Student: The target is the killer suppression protein HigA: MKITYKNKKLEKSLTDDKELIKTYGELAKKIKQRVKELTEADSLLVISQLPALRLHPYKGNRIGEWSIDIKENWRIIFEIAQDPIPKQDGGGVNLLLITAIEVVSVEDPH

The starting nanobody is: QVQLQESGGGLVQAGGSLRLSCAASGSVSNIKFMGWYRQAPGKQREFVAISSKTMTVYAGSVKGRFTISRDNAKNTVYLQMNSLEPEDTAVYYCNVVWENREYWGQGTQVTVSA

Here is the predicted structure of the unmutated complex.
């Protein structure tokens, strides 16, 4: 997929090997694997079929944000970078047609 | 405009095999995705398998039993279904993504008896 980043600091922390290790330490290897999986996937549907990633949308005050697991409680949070957002019949997001995302954070929700 | 025609559905006993095919007609080139979804009575339509130029993805419930393949010269996608189970009973729909638009076939019934 096409991957963009909310800001340059975040982009550097996820795409530059030195900054990745400096920022995330022992998580760096798994984060690099997750970013590679996002980059190589032809659509968000591919990501949904990777059980370890536990792809899901947020609700409520975080509506529009999506999560994948890194390791333990750590997550990559992103938004769909397509307007309008492709929908399936019945109104849900059409994962097959999602081919561009913007990474907004890497977080431990606890 | 893209027209899709599925074939190869039918009745089969558990443990049996079927091969579905779907031909895309019209002036189409560079079809991005070709794949299969299914819908059982009273359930929502679910993903089965998809093929792109670079990758093939299966739903977990069919992985190892079903194989998707493409003949790009004929704009045709196939679904080889082995080790069929009664839970595979559904209408199977061909799905194509061309020029960022989805196209659907009318469906073919697959019935797996115990």

Where do they meet?

Tutor: The target offers E40, L45, V46, Q49, L96 and L97 in helices, and A41, D42, S43 and N94 in loops. The binder uses all three CDRs, plus framework F47 against target L45 and Q49. Numbering is sequential along each chain, not an antibody scheme. Every structure and binding effect here is computed, not measured.

Student: My budget only covers variants predicted to improve binding. Does M55T+A59Y qualify in the first round?

Tutor: It doesn't; predicted binding falls sharply. In CDR2, M55 lies against target A41, D42 and V46, while A59 grazes Q49. The variant has no reliable placement. Threonine may be too short or tyrosine too bulky.

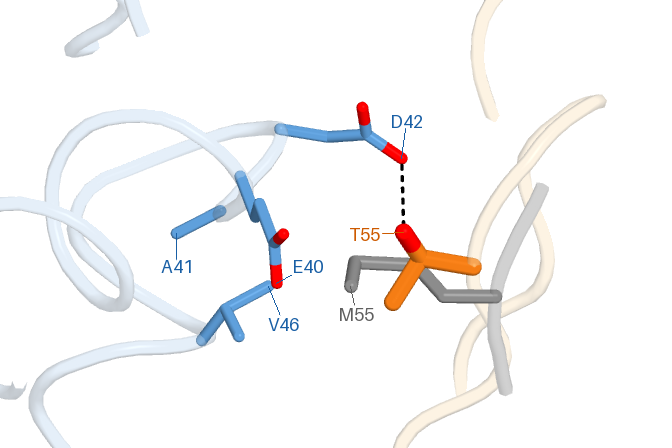
M55T near target A41, D42 and V46, with the old side chain gray, the new orange and the target blue. In every panel, a dashed line is a polar contact in that particular model; the text goes by what most predictions agree on, which may be fewer bonds.

Student: Is I50L likely to make the binder stickier?

Tutor: Yes, likely stickier, so it becomes the incumbent. I50 in CDR2 touches target L45 and L96, whereas leucine keeps only L96. The contacts don't explain the gain, though moving the branch away from the backbone may ease the fit on this hydrophobic patch.

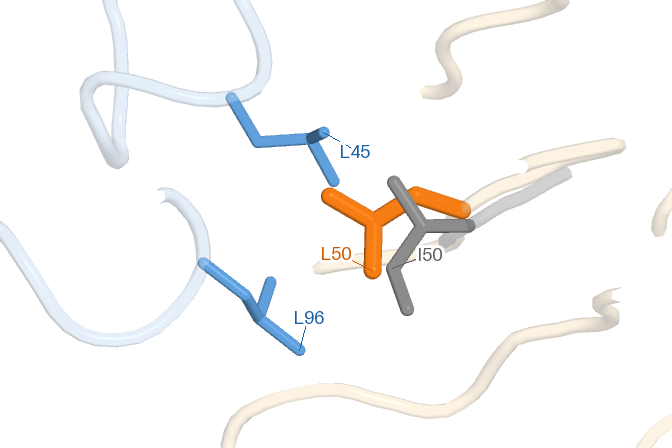
I50L beside target L45 and L96.

Student: Say whether S52K+V57L raises predicted binding.

Tutor: It doesn't; it lowers it greatly. In CDR2, S52 hydrogen-bonds to target D42 and V57 nestles against V46 and Q49. Lysine could in principle pair with aspartate, but both replacements are larger, and the complex becomes uncertain, perhaps through crowding.

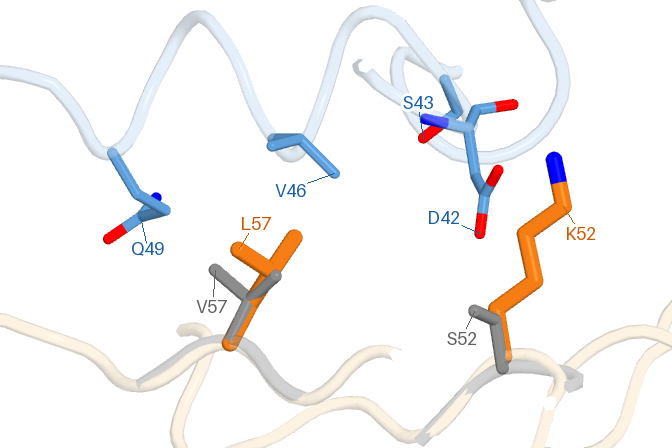
S52K+V57L overlaid on the earlier pose, near target D42, V46 and Q49.

Student: Is F33P+M55S predicted to improve on the incumbent?

Tutor: No, a big step backward. F33 in CDR1 covers target D42 and L96, and M55 covers D42 and V46. No dependable arrangement emerges. Both mutations remove hydrophobic surface, and proline also constrains the backbone, so either could be responsible.

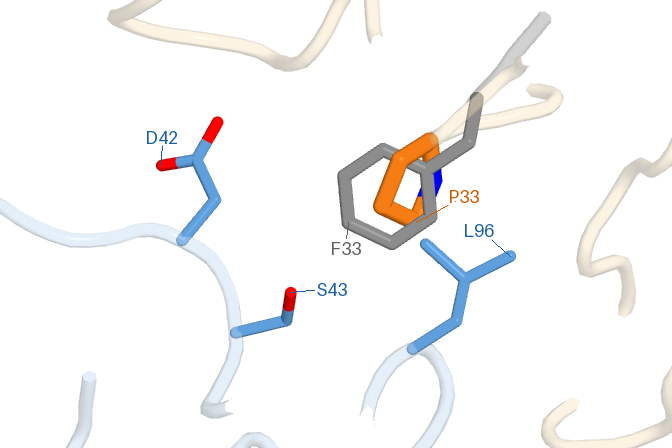
F33P near target D42, S43 and L96.

Student: Does A59H earn a place in my budget?

Tutor: It doesn't; predicted binding is flat. Histidine only brushes target Q49, as alanine does, which suggests an edge position with room to spare.

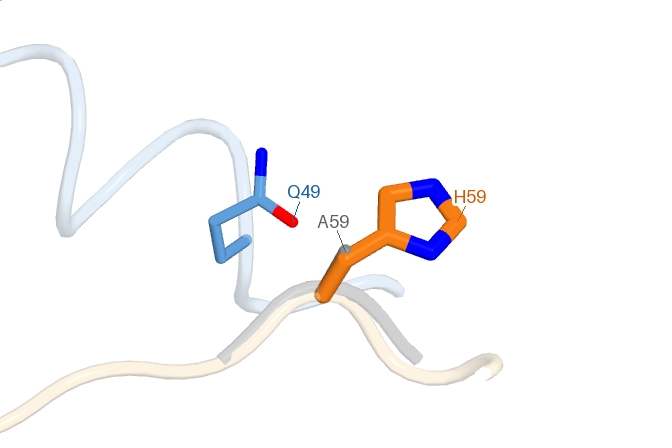
A59H beside target Q49.

Student: Is E102D likely to be stickier?

Tutor: No, likely less sticky. E102 in CDR3 hydrogen-bonds to target N94 and rests against L97. Aspartate keeps the bond but no longer reaches L97. The charge is unchanged, so the shorter side chain may simply meet N94 less comfortably.

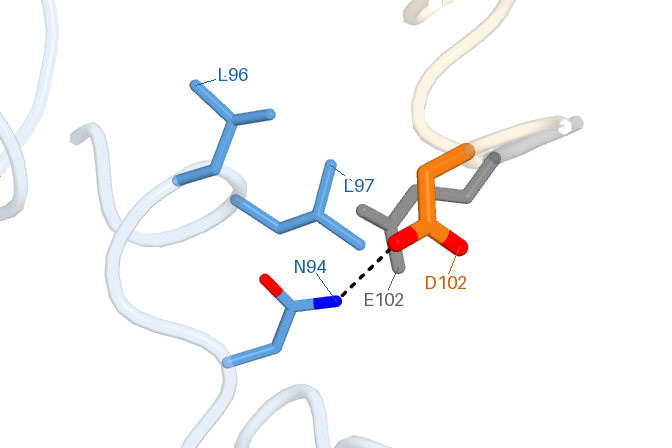
E102D near target N94 and L97.

Student: Tell me whether S52G raises binding.

Tutor: It doesn't; it lowers it in the prediction. Glycine has no hydroxyl, and the hydrogen bond to target D42 gives way to a faint touch. That carboxylate appears to want a donor here.

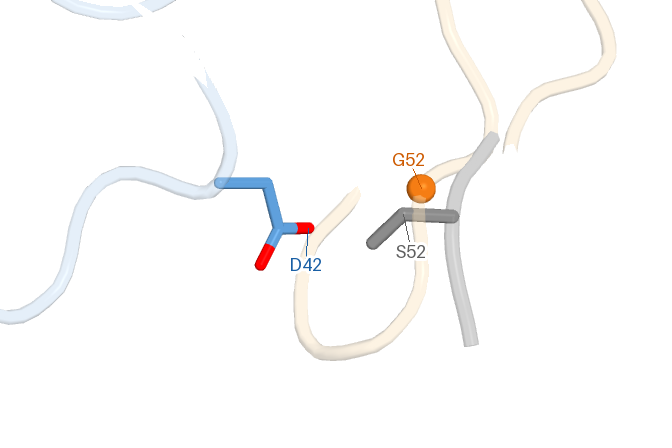
S52G beside target D42.

Student: Is F33Y+L50F+Y58S a predicted improvement?

Tutor: No, a large step backward, with no trustworthy docking. F33 and L50 both press on target L96, while Y58 in CDR2 merely skims Q49. Enlarging both residues around that leucine may overfill the space, but no mutation is isolated.

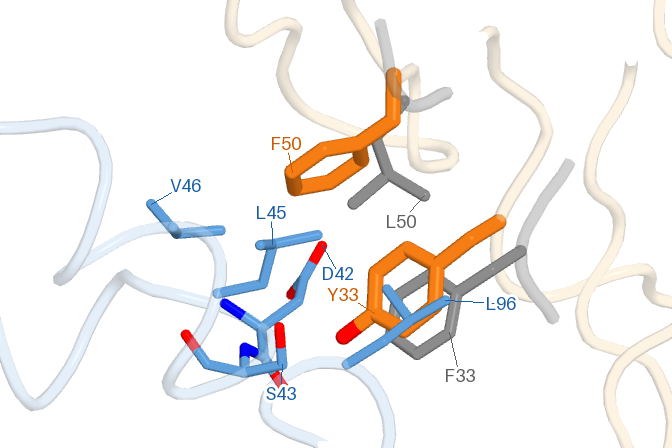
F33Y+L50F near target D42, L45 and L96.

Student: Does L50I+M55K+V97I qualify for the budget?

Tutor: It doesn't; predicted binding drops steeply, and the new contacts can't be trusted. This undoes the favorable leucine, puts a charge where M55 meets target D42 and V46, and enlarges CDR3's V97 against target L96 and L97. Any of these could contribute.

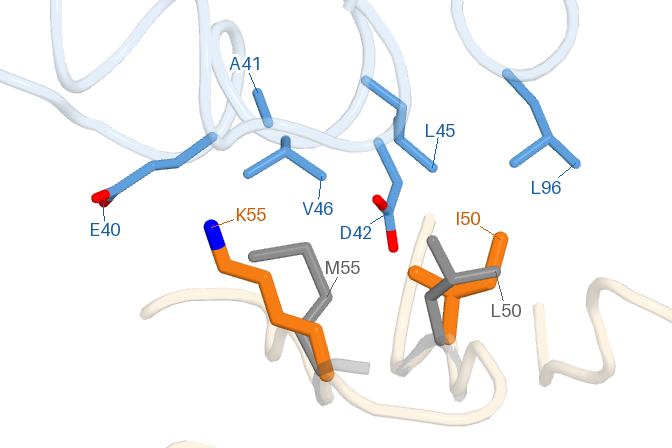
L50I+M55K overlaid on the earlier pose, near target D42, V46 and L96.

Student: Is F33L+S52I+Y58I likely to stick better?

Tutor: No, likely much less sticky, and the binder finds no clear seat. It gives up the ring over target D42 and L96 and the hydroxyl bonded to D42. Those losses seem more serious than changing Y58's slight contact with target Q49.

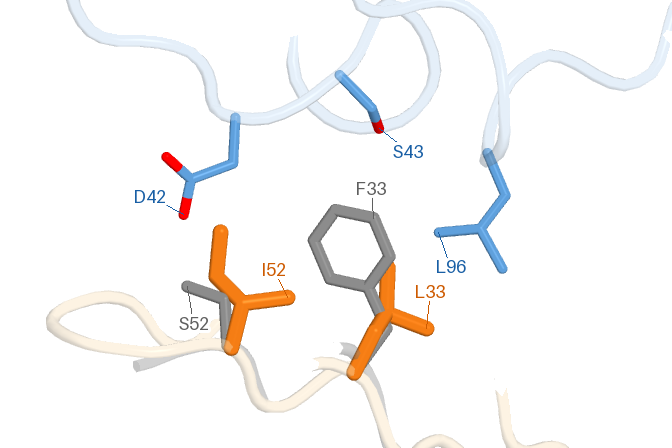
F33L+S52I overlaid on the earlier pose, near target D42, S43 and L96.

Student: Say whether Y58L raises binding.

Tutor: It doesn't; computed binding is flat. Either side chain hardly meets target Q49, so the aromatic ring seems dispensable.

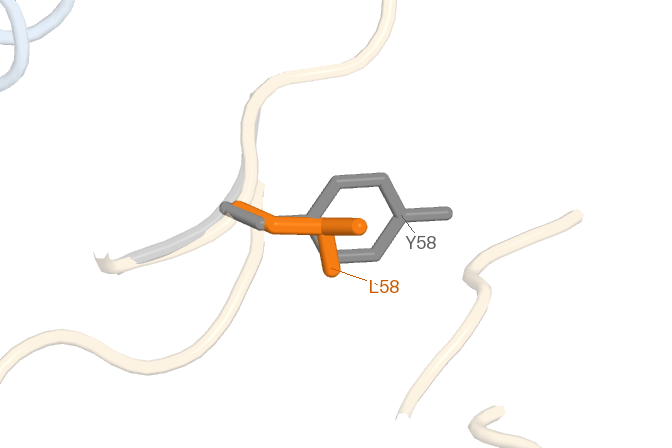
Y58L, with no target residue close enough to draw.

Student: Is A59H+N95D+E102Q predicted to beat the incumbent?

Tutor: Yes, an improvement, and all three carry forward. Binder positions 59 and 95, the latter in CDR3, still only graze target Q49 and L96 respectively. Q102 keeps the hydrogen bond to target N94 but loses L97, so that packing looks optional. A59H alone is neutral, which points toward the other two mutations, but the contacts don't explain the gain.

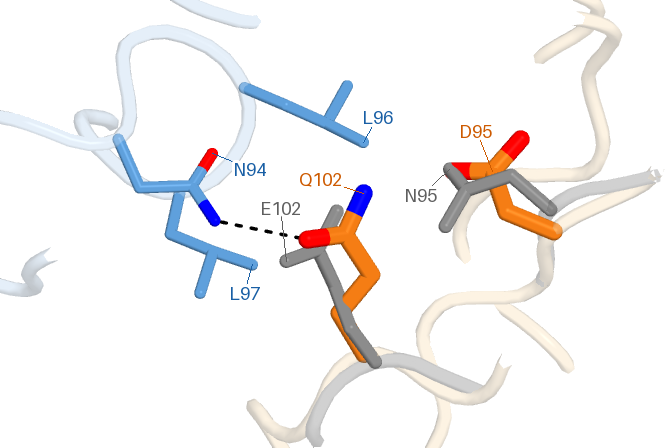
N95D+E102Q near target N94, L96 and L97.

Student: Can my budget stretch to L50I+D95N?

Tutor: No; predicted binding goes down a long way. Binder position 50 still lies against target L96, position 95 still brushes it, and Q102 even picks up L97. The contacts leave the fall unexplained. It fits the earlier preference for leucine at 50, though D95 may matter too.

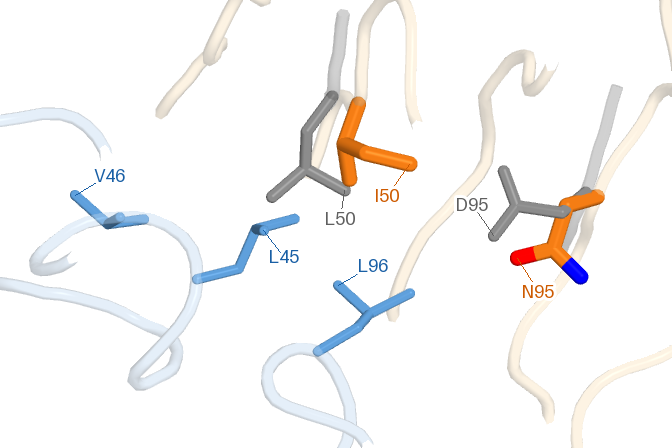
L50I+D95N near target L45, V46 and L96.

Student: Is N100S likely to add stickiness?

Tutor: No, likely unchanged. This CDR3 position has only a glancing contact with target L97 either way, so swapping small polar residues probably alters little.

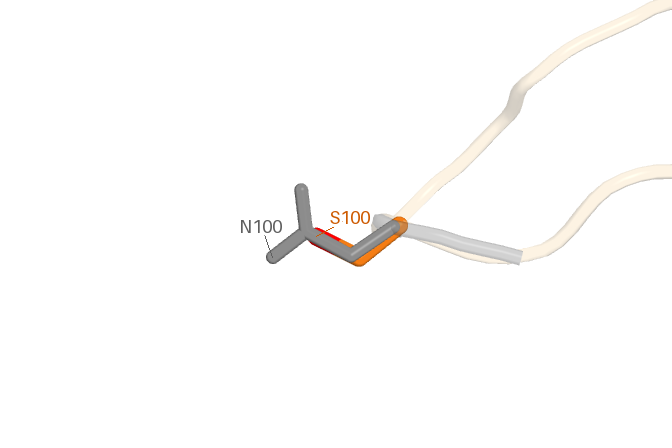
N100S, with no target residue near enough to appear.

Student: Tell me whether S52T+N100D raises predicted binding.

Tutor: It does, and this becomes the incumbent. Like the serine it replaces, T52 hydrogen-bonds to target D42 and sits against it, while D100 stays marginal to L97. Threonine's methyl might steady the hydroxyl, or the new charge might help. With contacts unchanged, neither can take the credit.

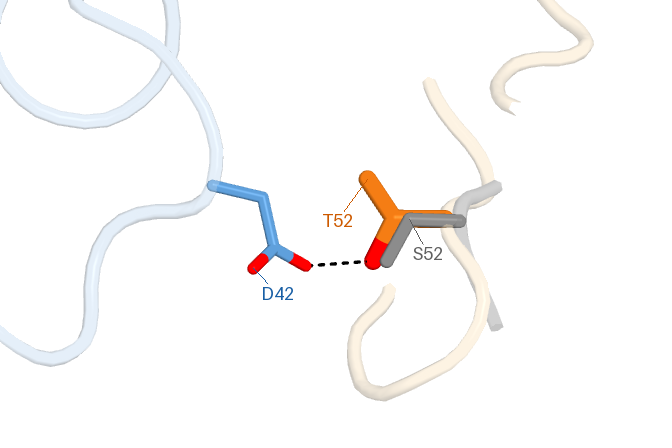
S52T beside target D42.

Student: Is F33S+Y58W predicted to be an improvement?

Tutor: No, a big step backward. F33 spans target D42, S43 and L96, whereas serine scarcely reaches L96. W58 stays at the fringe of target Q49. Losing the phenyl ring is the likelier cause, though tryptophan isn't tested alone.

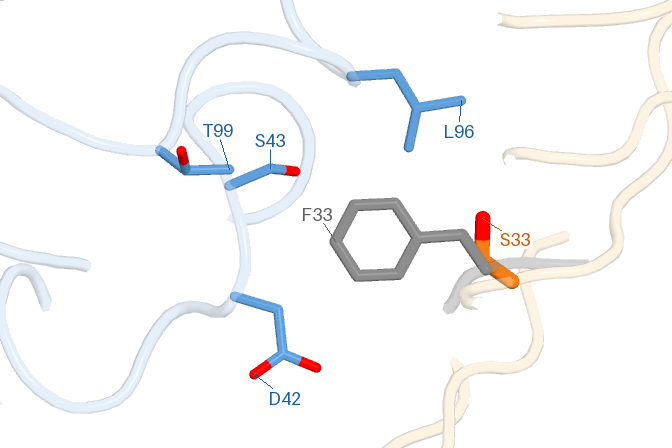
F33S near target D42, S43 and L96.

Student: Does V57M qualify for my budget?

Tutor: It doesn't; predicted binding plunges. Valine fits against target V46 and Q49, but with methionine there is no credible placement. As a lone mutation, it suggests this spot needs compactness as well as hydrophobicity.

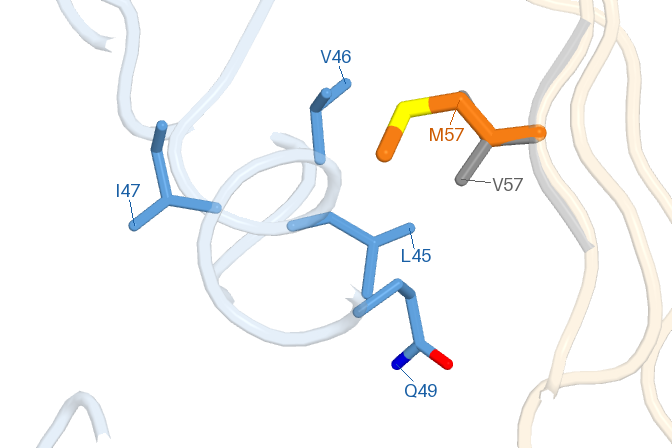
V57M overlaid on the earlier pose, near target V46 and Q49.

Student: Is F33I+V57I+V97Y likely to be stickier?

Tutor: No, likely far less sticky, with the binder's position unresolved. The ring over target D42, S43 and L96 goes, and both valines grow, one against target V46 and Q49, the other against L96 and L97. Lost cover and crowding are both plausible.

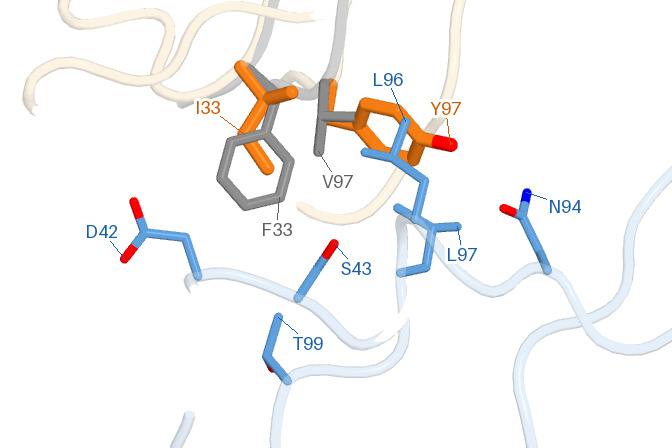
F33I+V97Y overlaid on the earlier pose, near target D42, L96 and L97.

Student: Say whether F33Y+V97Y raises binding.

Tutor: It doesn't; predicted binding is much lower, and no convincing complex forms. F33 and V97 share target L96. Adding a hydroxyl to one and a whole phenol ring at the other may put too much bulk and polarity beside that leucine.

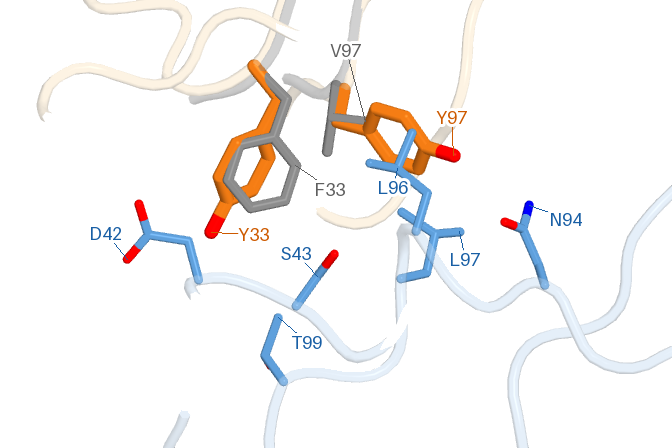
F33Y+V97Y overlaid on the earlier pose, near target D42, L96 and L97.

Student: Which design is best overall?

Tutor: The one carrying I50L+S52T+A59H+N95D+N100D+E102Q. Its interface is modelled with confidence, and its predicted binding is far better than the start's. Its sequence is: QVQLQESGGGLVQAGGSLRLSCAASGSVSNIKFMGWYRQAPGKQREFVALSTKTMTVYHGSVKGRFTISRDNAKNTVYLQMNSLEPEDTAVYYCDVVWEDRQYWGQGTQVTVSA

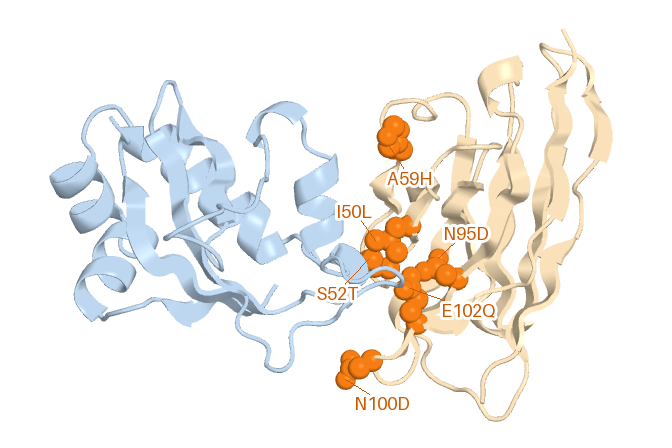
The final complex, with the target pale blue, the binder pale orange and side chains that differ from the start as orange spheres.

Student: So what does this target want from a binder?

Tutor: The predictions favor close hydrophobic cover for target L96, from binder F33, L50 and V97, with leucine preferred to isoleucine at 50. Binder F47, M55 and compact V57 cover the helix bearing target L45, V46 and Q49. Target D42 is best served by small hydroxyl residues, T52 and T54, and target N94 by a partner with the reach of Q102. Binder positions 58, 59 and 100 tolerate some substitutions, and D95 and D100 come with predicted gains whose cause is unclear.

The predictions argue against removing the hydroxyl at 52, lengthening 57 or shortening 102. They also discourage replacing F33, M55 or V97, although those change only alongside other mutations.